A Ranked Series of Nanobody Variants Against a Myroides marinus Protein

The target is the ATP synthase F1 complex delta/epsilon subunit N-terminal domain-containing protein from Myroides marinus: MSIVHKPIEVYIDNEDSDDGFYNLGFVMNREVGVLPHHVGLCRDFIEEPDYVYIEADDQIYGFLTNQISYEIKGTLLTITLLDEHVFYWNKEKTFTVEFDIINSKEIKHCLEVMCNFESI

The starting binder is a 121-residue nanobody: EVQLLESGGGLVQPGGSLRLSCAASGFTFKKAIMSWVRQAPGKGPEWVSGISVSGSDTYYAASVKGRFTISRDNSKNTLYLQMNSLRAEDTAVYYCARSISMKGYVDARPRGQGTLVTVSS

Modelled complex:
């Protein structure tokens, strides 16, 4: 059974700026020893245009991939890793988080941009 | 256009203090993870500190932990770095950055001019 994470904070940086990057992530907790503390996805269209960067807690657990999918059902977002990568804290390929409906439009837009790998 | 304007650097003796500021424009500051990165002469960039969008989560490199404090004021679109107990090895140009990571990631391309901190006896 997949755990549904409930974040205490979300960050959505989805402006089309001259920096060329998008950032979406979730802070789950601030308790020592309770993992993960945060999970984030970033796409940098200038430096790494063909990949999304995924990080949990520390850059040492970060990786680049373009083998990723997402699914939104109501207020549940599920991220699925489709390559050899796993999330570091539980070695699973899925991460499910509940988001506040007020953020739904921004979250959907950010994911549509970040996880679109059909560029010419 | 994203603009980051760092200020507050200067010449200070070892053990001294400085407070750096970063005025941000061209993006929605309160939505962005922010960090401080420094570059000493002849060295590559070094991540110094990171802060969450609300300011509730802060992270520091081991070399500055306990001496530096990152903070933000989202109503003023301003990021801060309070630097105490300064050492000669803190001499660097300090840059703020709109960041993809709260901890450890170094953006390869600084966006502002930076502010020079020189710690010298």
């Amino acid at each position: 059974m997949s755990i549904v994470h409930k974040p205490i904070e979300v960050y959505i940086d989805n402006e089309d700026s001259d920096d060329g990057f998008y950032n979406l992530g979730f802070v789950m907790n601030r308790e020592v020893g309770v993992l993960p503390h945060h999970v984030g996805l970033c796409r940098d269209f200038i430096e790494e245009p063909d990949y999304v960067y995924i990080e949990a807690d520390d850059q040492i657990y970060g990786f680049l991939t373009n083998q990723i999918s997402y699914e939104i059902k109501g207020t549940l977002l599920t991220i699925t890793l489709l390559d050899e990568h796993v999330f570091y804290w539980n070695k699973e390929k899925t991460f499910t988080v509940e988001f506040d409906i007020i953020n739904s439009k921004e979250i959907k837009h950010c994911l549509e941009v970040m996880c679109n790998f059909e560029s010419i | 256009e994203v603009q980051l304007l760092e200020s507050g650097g200067g010449l200070v003796q070892p053990g001294g203090s400085l407070r750096l500021s970063c005025a941000a424009s061209g993006f929605t500051f309160k939505k962005a993870i922010m960090s401080w990165v420094r570059q000493a002469p002849g060295k590559g960039p070094e991540w110094v500190s990171g802060i969450s969008v609300s300011g509730s989560d802060t992270y520091y490199a081991a070399s500055v932990k306990g001496r530096f404090t990152i903070s933000r004021d989202n109503s003023k679109n301003t990021l801060y770095l309070q630097m105490n107990s300064l050492r000669a090895e803190d001499t660097a140009v300090y840059y703020c950055a709109r960041s993809i990571s709260m901890k450890g990631y170094v953006d390869a391309r600084p966006r502002g001019q930076g502010t020079l901190v020189t710690v010298s006896s």

The site combines acidic target residues, including Glu9, Asp13, Asp19 and Asp58, with the aromatic rings of Tyr11, Phe21 and Tyr53. All three of the binder's CDR loops reach it. Numbering is sequential along each chain and follows no antibody scheme.

Every structure and change in binding here is computed, not measured. Each mutant is made from and compared with the template, the best design so far.

1. In CDR1, binder Phe27 has no steady contact, while Lys31 forms a salt bridge with target Glu106. True or false: Phe27→Asp with Lys31→Tyr is predicted to favor binding. False; predicted binding is far worse. The mutant cannot be placed reliably on the target. Nearby acidic residues may repel the aspartate, or the tyrosine may fit poorly, but the two effects cannot be separated.

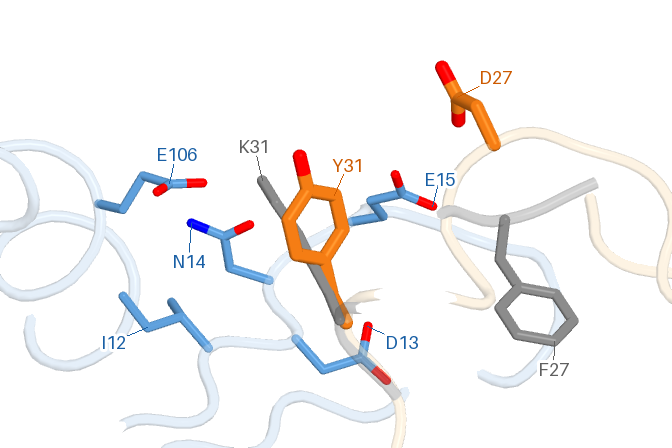
Phe27→Asp and Lys31→Tyr are laid onto the template's pose near target Glu15 and Glu106, with old side chains gray, new ones orange and target residues blue. Only one of the repeated predictions is pictured each time, with dashes for its possible hydrogen bonds; some don't hold up in repeat predictions, and the text doesn't count them.

2. Binder Asp107, in CDR3, has no steady partner. Is Asp107→Lys tolerated without loss of affinity? Yes, and predicted affinity even improves, so this mutant becomes the template. Lys107 forms salt bridges with target Glu47 and Glu48. Reversing the charge probably turns repulsion from this acidic loop into attraction.

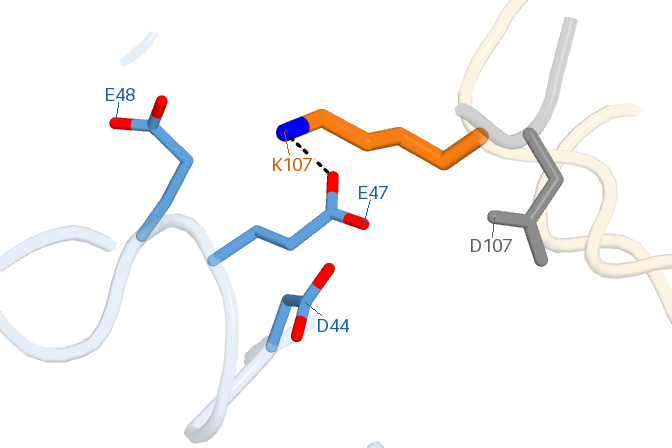
Asp107→Lys is shown with target Asp44, Glu47 and Glu48.

3. Binder Lys31 pairs with target Glu106. Does Lys31→Leu weaken the interaction? No, the modelled interaction is essentially unaffected, and the template stays. Leu31 rests against target Ile12, and their backbones share a hydrogen bond, which may offset the lost salt bridge.

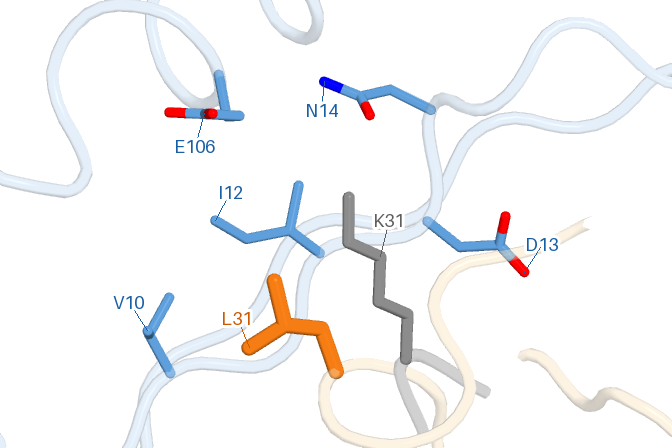
Lys31→Leu is shown with target Ile12 and Glu106.

4. Binder Ser56, in CDR2, grazes target Glu9 and Arg30. Binder Ile100, in CDR3, lies against target Phe21, Cys42 and Tyr53, and its backbone hydrogen-bonds to Asn23. True or false: Ser56→Ile with Ile100→Gly is predicted to favor binding. True, and both enter the template. Ile56 meets target Arg30, while Gly100 keeps only marginal contact. Binder Lys107 now lies against target Cys42 and Tyr53, and the Val106 backbone bonds to target Gln59. Glycine may give CDR3 room to settle, though neither substitution is tested alone.

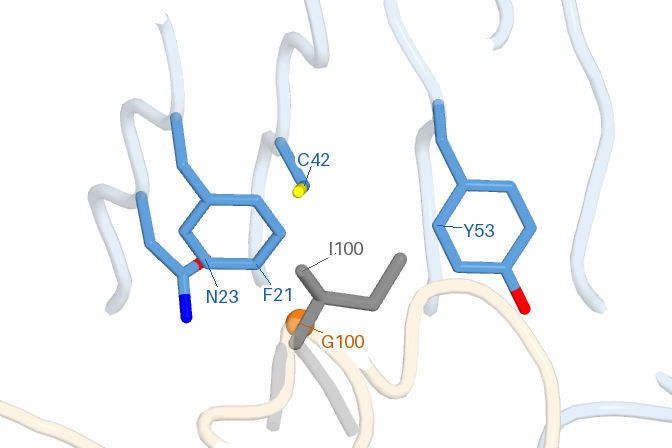
Ile100→Gly is shown with target Phe21, Asn23, Cys42 and Tyr53.

5. Binder Ser99, in CDR3, hydrogen-bonds to target Asn23 through its backbone. Is Ser99→Val tolerated without loss of affinity? Yes, with predicted affinity unchanged, so the template keeps serine. Val99 makes the same bond, which presumably needs no particular side chain.

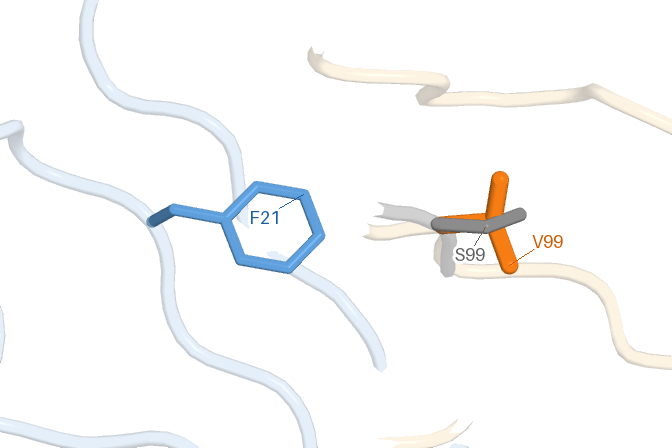
Ser99→Val is shown with target Phe21.

6. Binder Lys103, in CDR3, forms a salt bridge with target Asp58 and a backbone hydrogen bond with Gln59. Does Lys103→Phe weaken the interaction? No, predicted binding is much the same, and lysine stays. Phe103 keeps the backbone bond and lies against target Asp57 and Asp58, perhaps making up for the lost charge pair.

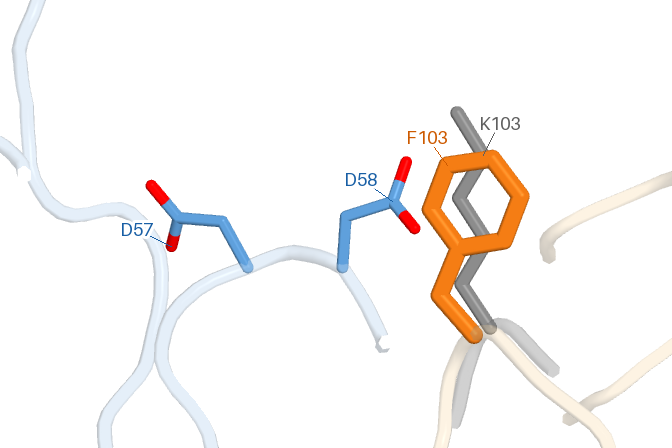
Lys103→Phe is shown with target Asp57 and Asp58.

7. Binder Phe27 has no lasting contact with the target. True or false: Phe27→His is predicted to favor binding. False; predicted binding is unaffected, and the template stands. His27 touches target Glu15, but backbone hydrogen bonds are both gained and lost elsewhere, and these shifts may cancel.

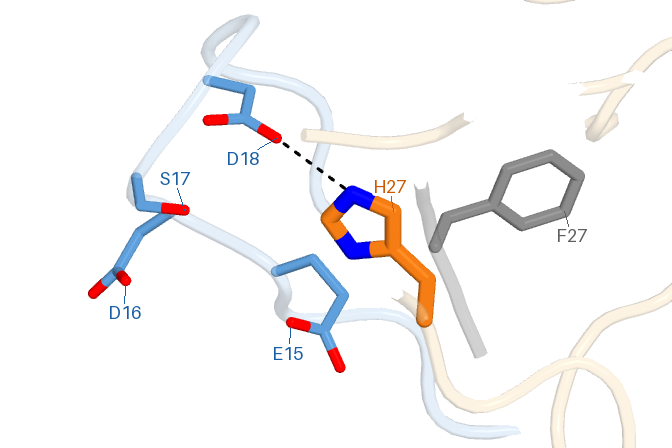
Phe27→His is shown with target Glu15, Asp16, Ser17 and Asp18.

8. Binder Ile33, in CDR1, rests on target Tyr11, and binder Ile56 on target Arg30. Is Ile33→Val with Ile56→Ala tolerated without loss of affinity? Yes, computed affinity is unchanged, and the template keeps both isoleucines. Val33 still reaches target Tyr11, while Ala56 hardly meets Arg30. This suggests that a large side chain at 56 is dispensable.

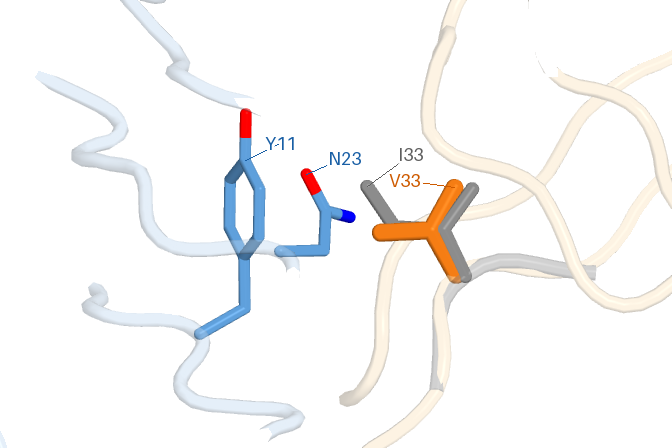
Ile33→Val is shown with target Tyr11 and Asn23.

9. Binder Ser52, in CDR2, only brushes target Glu9. Does Ser52→Lys weaken the interaction? Yes, it greatly weakens the predicted interaction and is dropped. Lys52 presses against target Tyr11, Val27 and His38 and hydrogen-bonds to His38, while binder Arg109 loses its salt bridge to target Asp19. Despite the added contacts, burying a long, charged side chain without an acidic partner is probably costly.

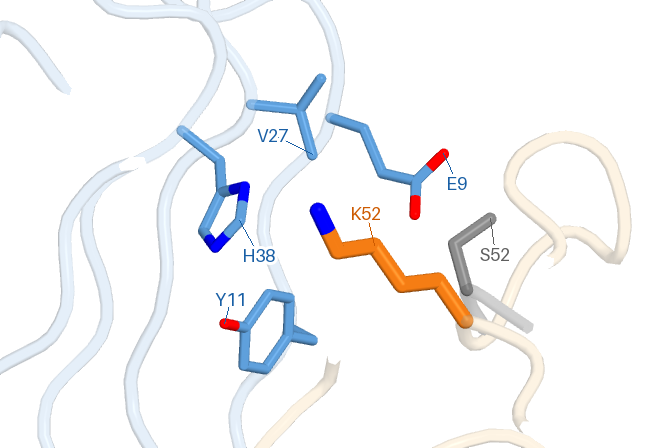
Ser52→Lys is shown with target Glu9, Tyr11, Val27 and His38.

10. Binder Gly26, in CDR1, just reaches target Ser17. True or false: Gly26→Asn is predicted to favor binding. False; modelled binding is unaffected, so glycine stays. Asn26 finds no steady partner, likely because it sits at the rim of the interface.

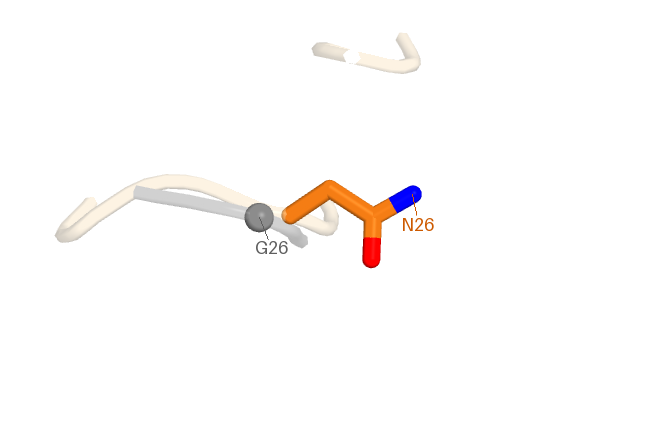
Gly26→Asn is shown with no target residue close enough to draw.

11. The backbone of binder Ser99 bonds to target Asn23. Binder Val106, also in CDR3, touches target Tyr53 and Gln59, with a backbone bond to the latter. Is Ser99→Val with Val106→Leu tolerated without loss of affinity? Yes, predicted affinity holds steady, and the template is retained. Both new residues repeat the old contacts, so their extra bulk appears to add little.

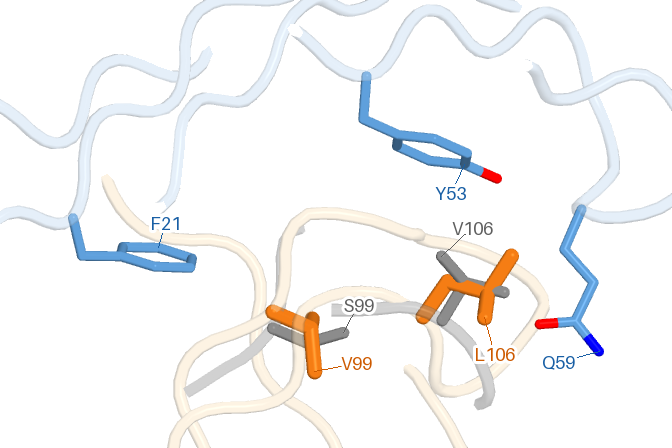
Ser99→Val and Val106→Leu are shown with target Phe21, Tyr53 and Gln59.

12. Binder Arg98, in CDR3, forms salt bridges with target Asp13 and Asp19, hydrogen-bonds to Ser17 and leans on Phe21. Does Arg98→Ser weaken the interaction? Yes, the modelled interaction weakens, and arginine stays. Ser98 holds none of these contacts, and binder Arg109 also loses its bridge to target Asp19. Short and neutral, serine presumably cannot engage this acidic patch.

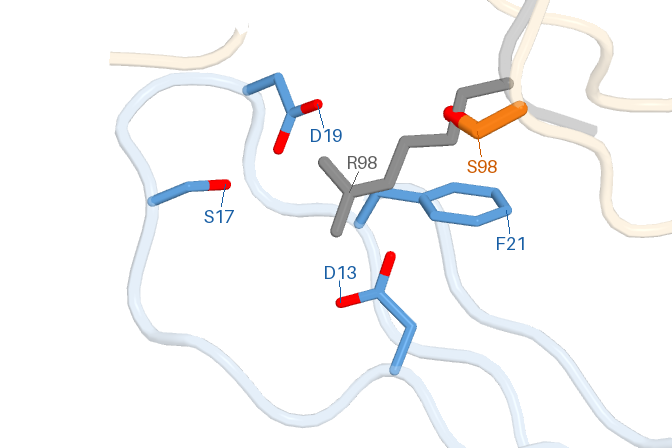
Arg98→Ser is shown with target Asp13, Ser17, Asp19 and Phe21.

13. Binder Ile33 sits against target Tyr11. True or false: Ile33→Phe is predicted to favor binding. False; it strongly disfavors predicted binding and is dropped. Phe33 still touches target Tyr11, and the mixed contact changes elsewhere do not explain so large a loss. Since valine is tolerated here, the ring may simply be too bulky.

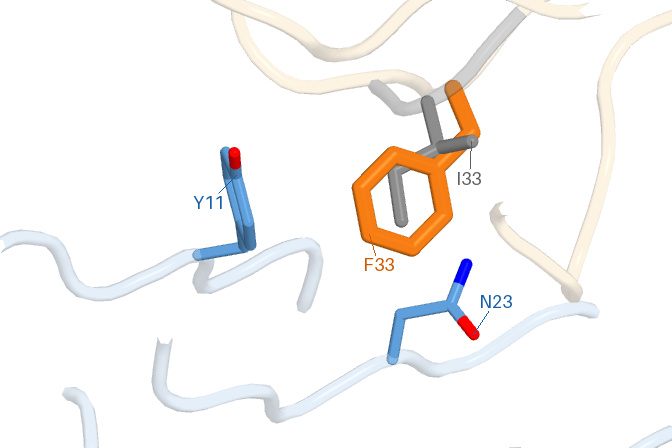
Ile33→Phe is shown with target Tyr11 and Asn23.

14. Binder Thr28, in CDR1, makes no steady contact. Is Thr28→His tolerated without loss of affinity? Yes, with computed affinity unchanged, so threonine stays. His28 also lacks a partner, which suggests that the position lies outside the working interface.

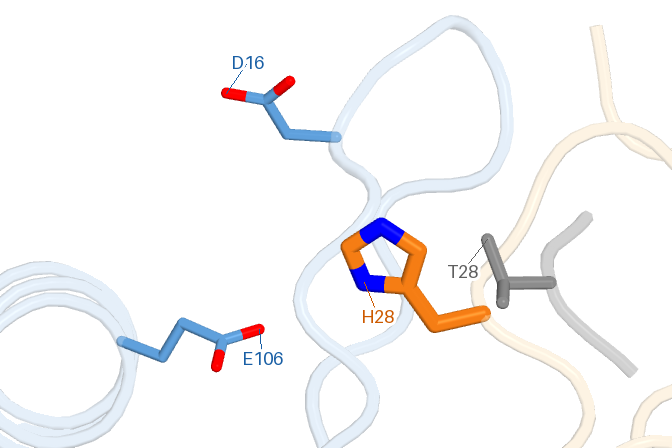
Thr28→His is shown with target Asp16 and Glu106.

15. Binder Thr28 remains without a target partner. Does Thr28→Lys weaken the interaction? No, the predicted interaction is essentially unaffected, and the template stands. Lys28 makes no lasting contact, although binder Arg98 gains a salt bridge to target Asp16. Extra positive charge alone seems insufficient, even against an acidic target.

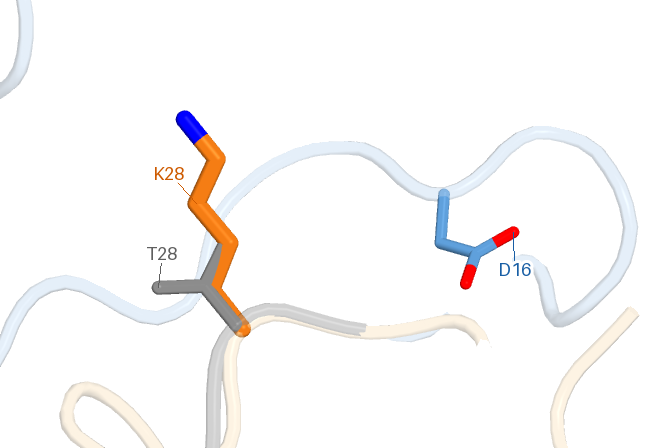
Thr28→Lys is shown with target Asp16.

16. Binder Tyr105, in CDR3, hydrogen-bonds to target Gln59 through its backbone. True or false: Tyr105→Arg is predicted to favor binding. True, and this mutant becomes the template. Arg105 forms a salt bridge with target Glu48 and lies along Tyr53 and Gln59. This mix of charge pairing and packing probably outweighs the contacts lost by neighboring binder Val106.

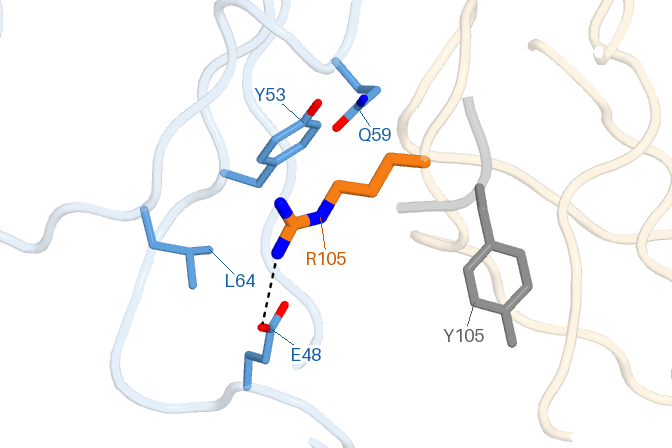
Tyr105→Arg is shown with target Glu48, Tyr53, Gln59 and Leu64.

The best design overall carries Ser56→Ile, Ile100→Gly, Tyr105→Arg and Asp107→Lys. It ranks far above the start in predicted binding, and its interface is modelled with confidence.

Its sequence is: EVQLLESGGGLVQPGGSLRLSCAASGFTFKKAIMSWVRQAPGKGPEWVSGISVSGIDTYYAASVKGRFTISRDNSKNTLYLQMNSLRAEDTAVYYCARSGSMKGRVKARPRGQGTLVTVSS

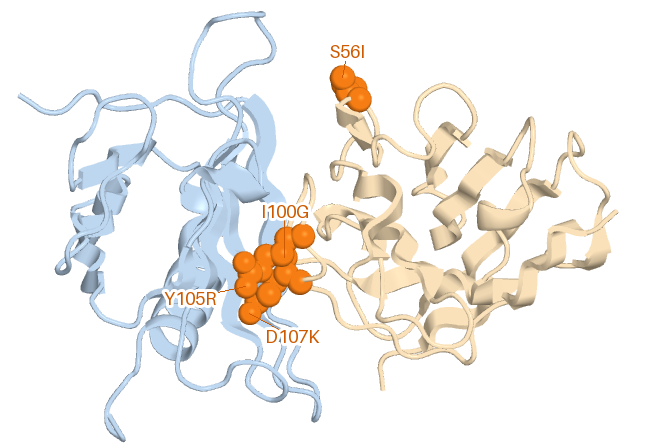
The final complex shows the target in pale blue and the binder in pale orange, with side chains that differ from the start as orange spheres.

The predictions favor a positively charged CDR3 whose long side chains reach specific acidic partners while resting on aromatic rings. Binder Arg98 does this at target Asp13, Asp19 and Phe21, and binder Arg105 and Lys107 do it at target Glu48 and Tyr53. Binder Arg109 and Arg111 add salt bridges to target Asp19, and binder Met102 covers target Tyr11 and His38, though no mutant tests these three.

Elsewhere in the binder, the predictions favor a modest aliphatic side chain at 33, isoleucine or valine, and the small serine at 52. Glycine at 100 is favored together with isoleucine at 56. Positions 26, 28, 99, 103 and 106 accept the substitutions tried without gain, as do 27 with histidine and 31 with leucine. The changes to avoid are phenylalanine at 33, lysine at 52, serine in place of Arg98, and aspartate at 27 combined with tyrosine at 31.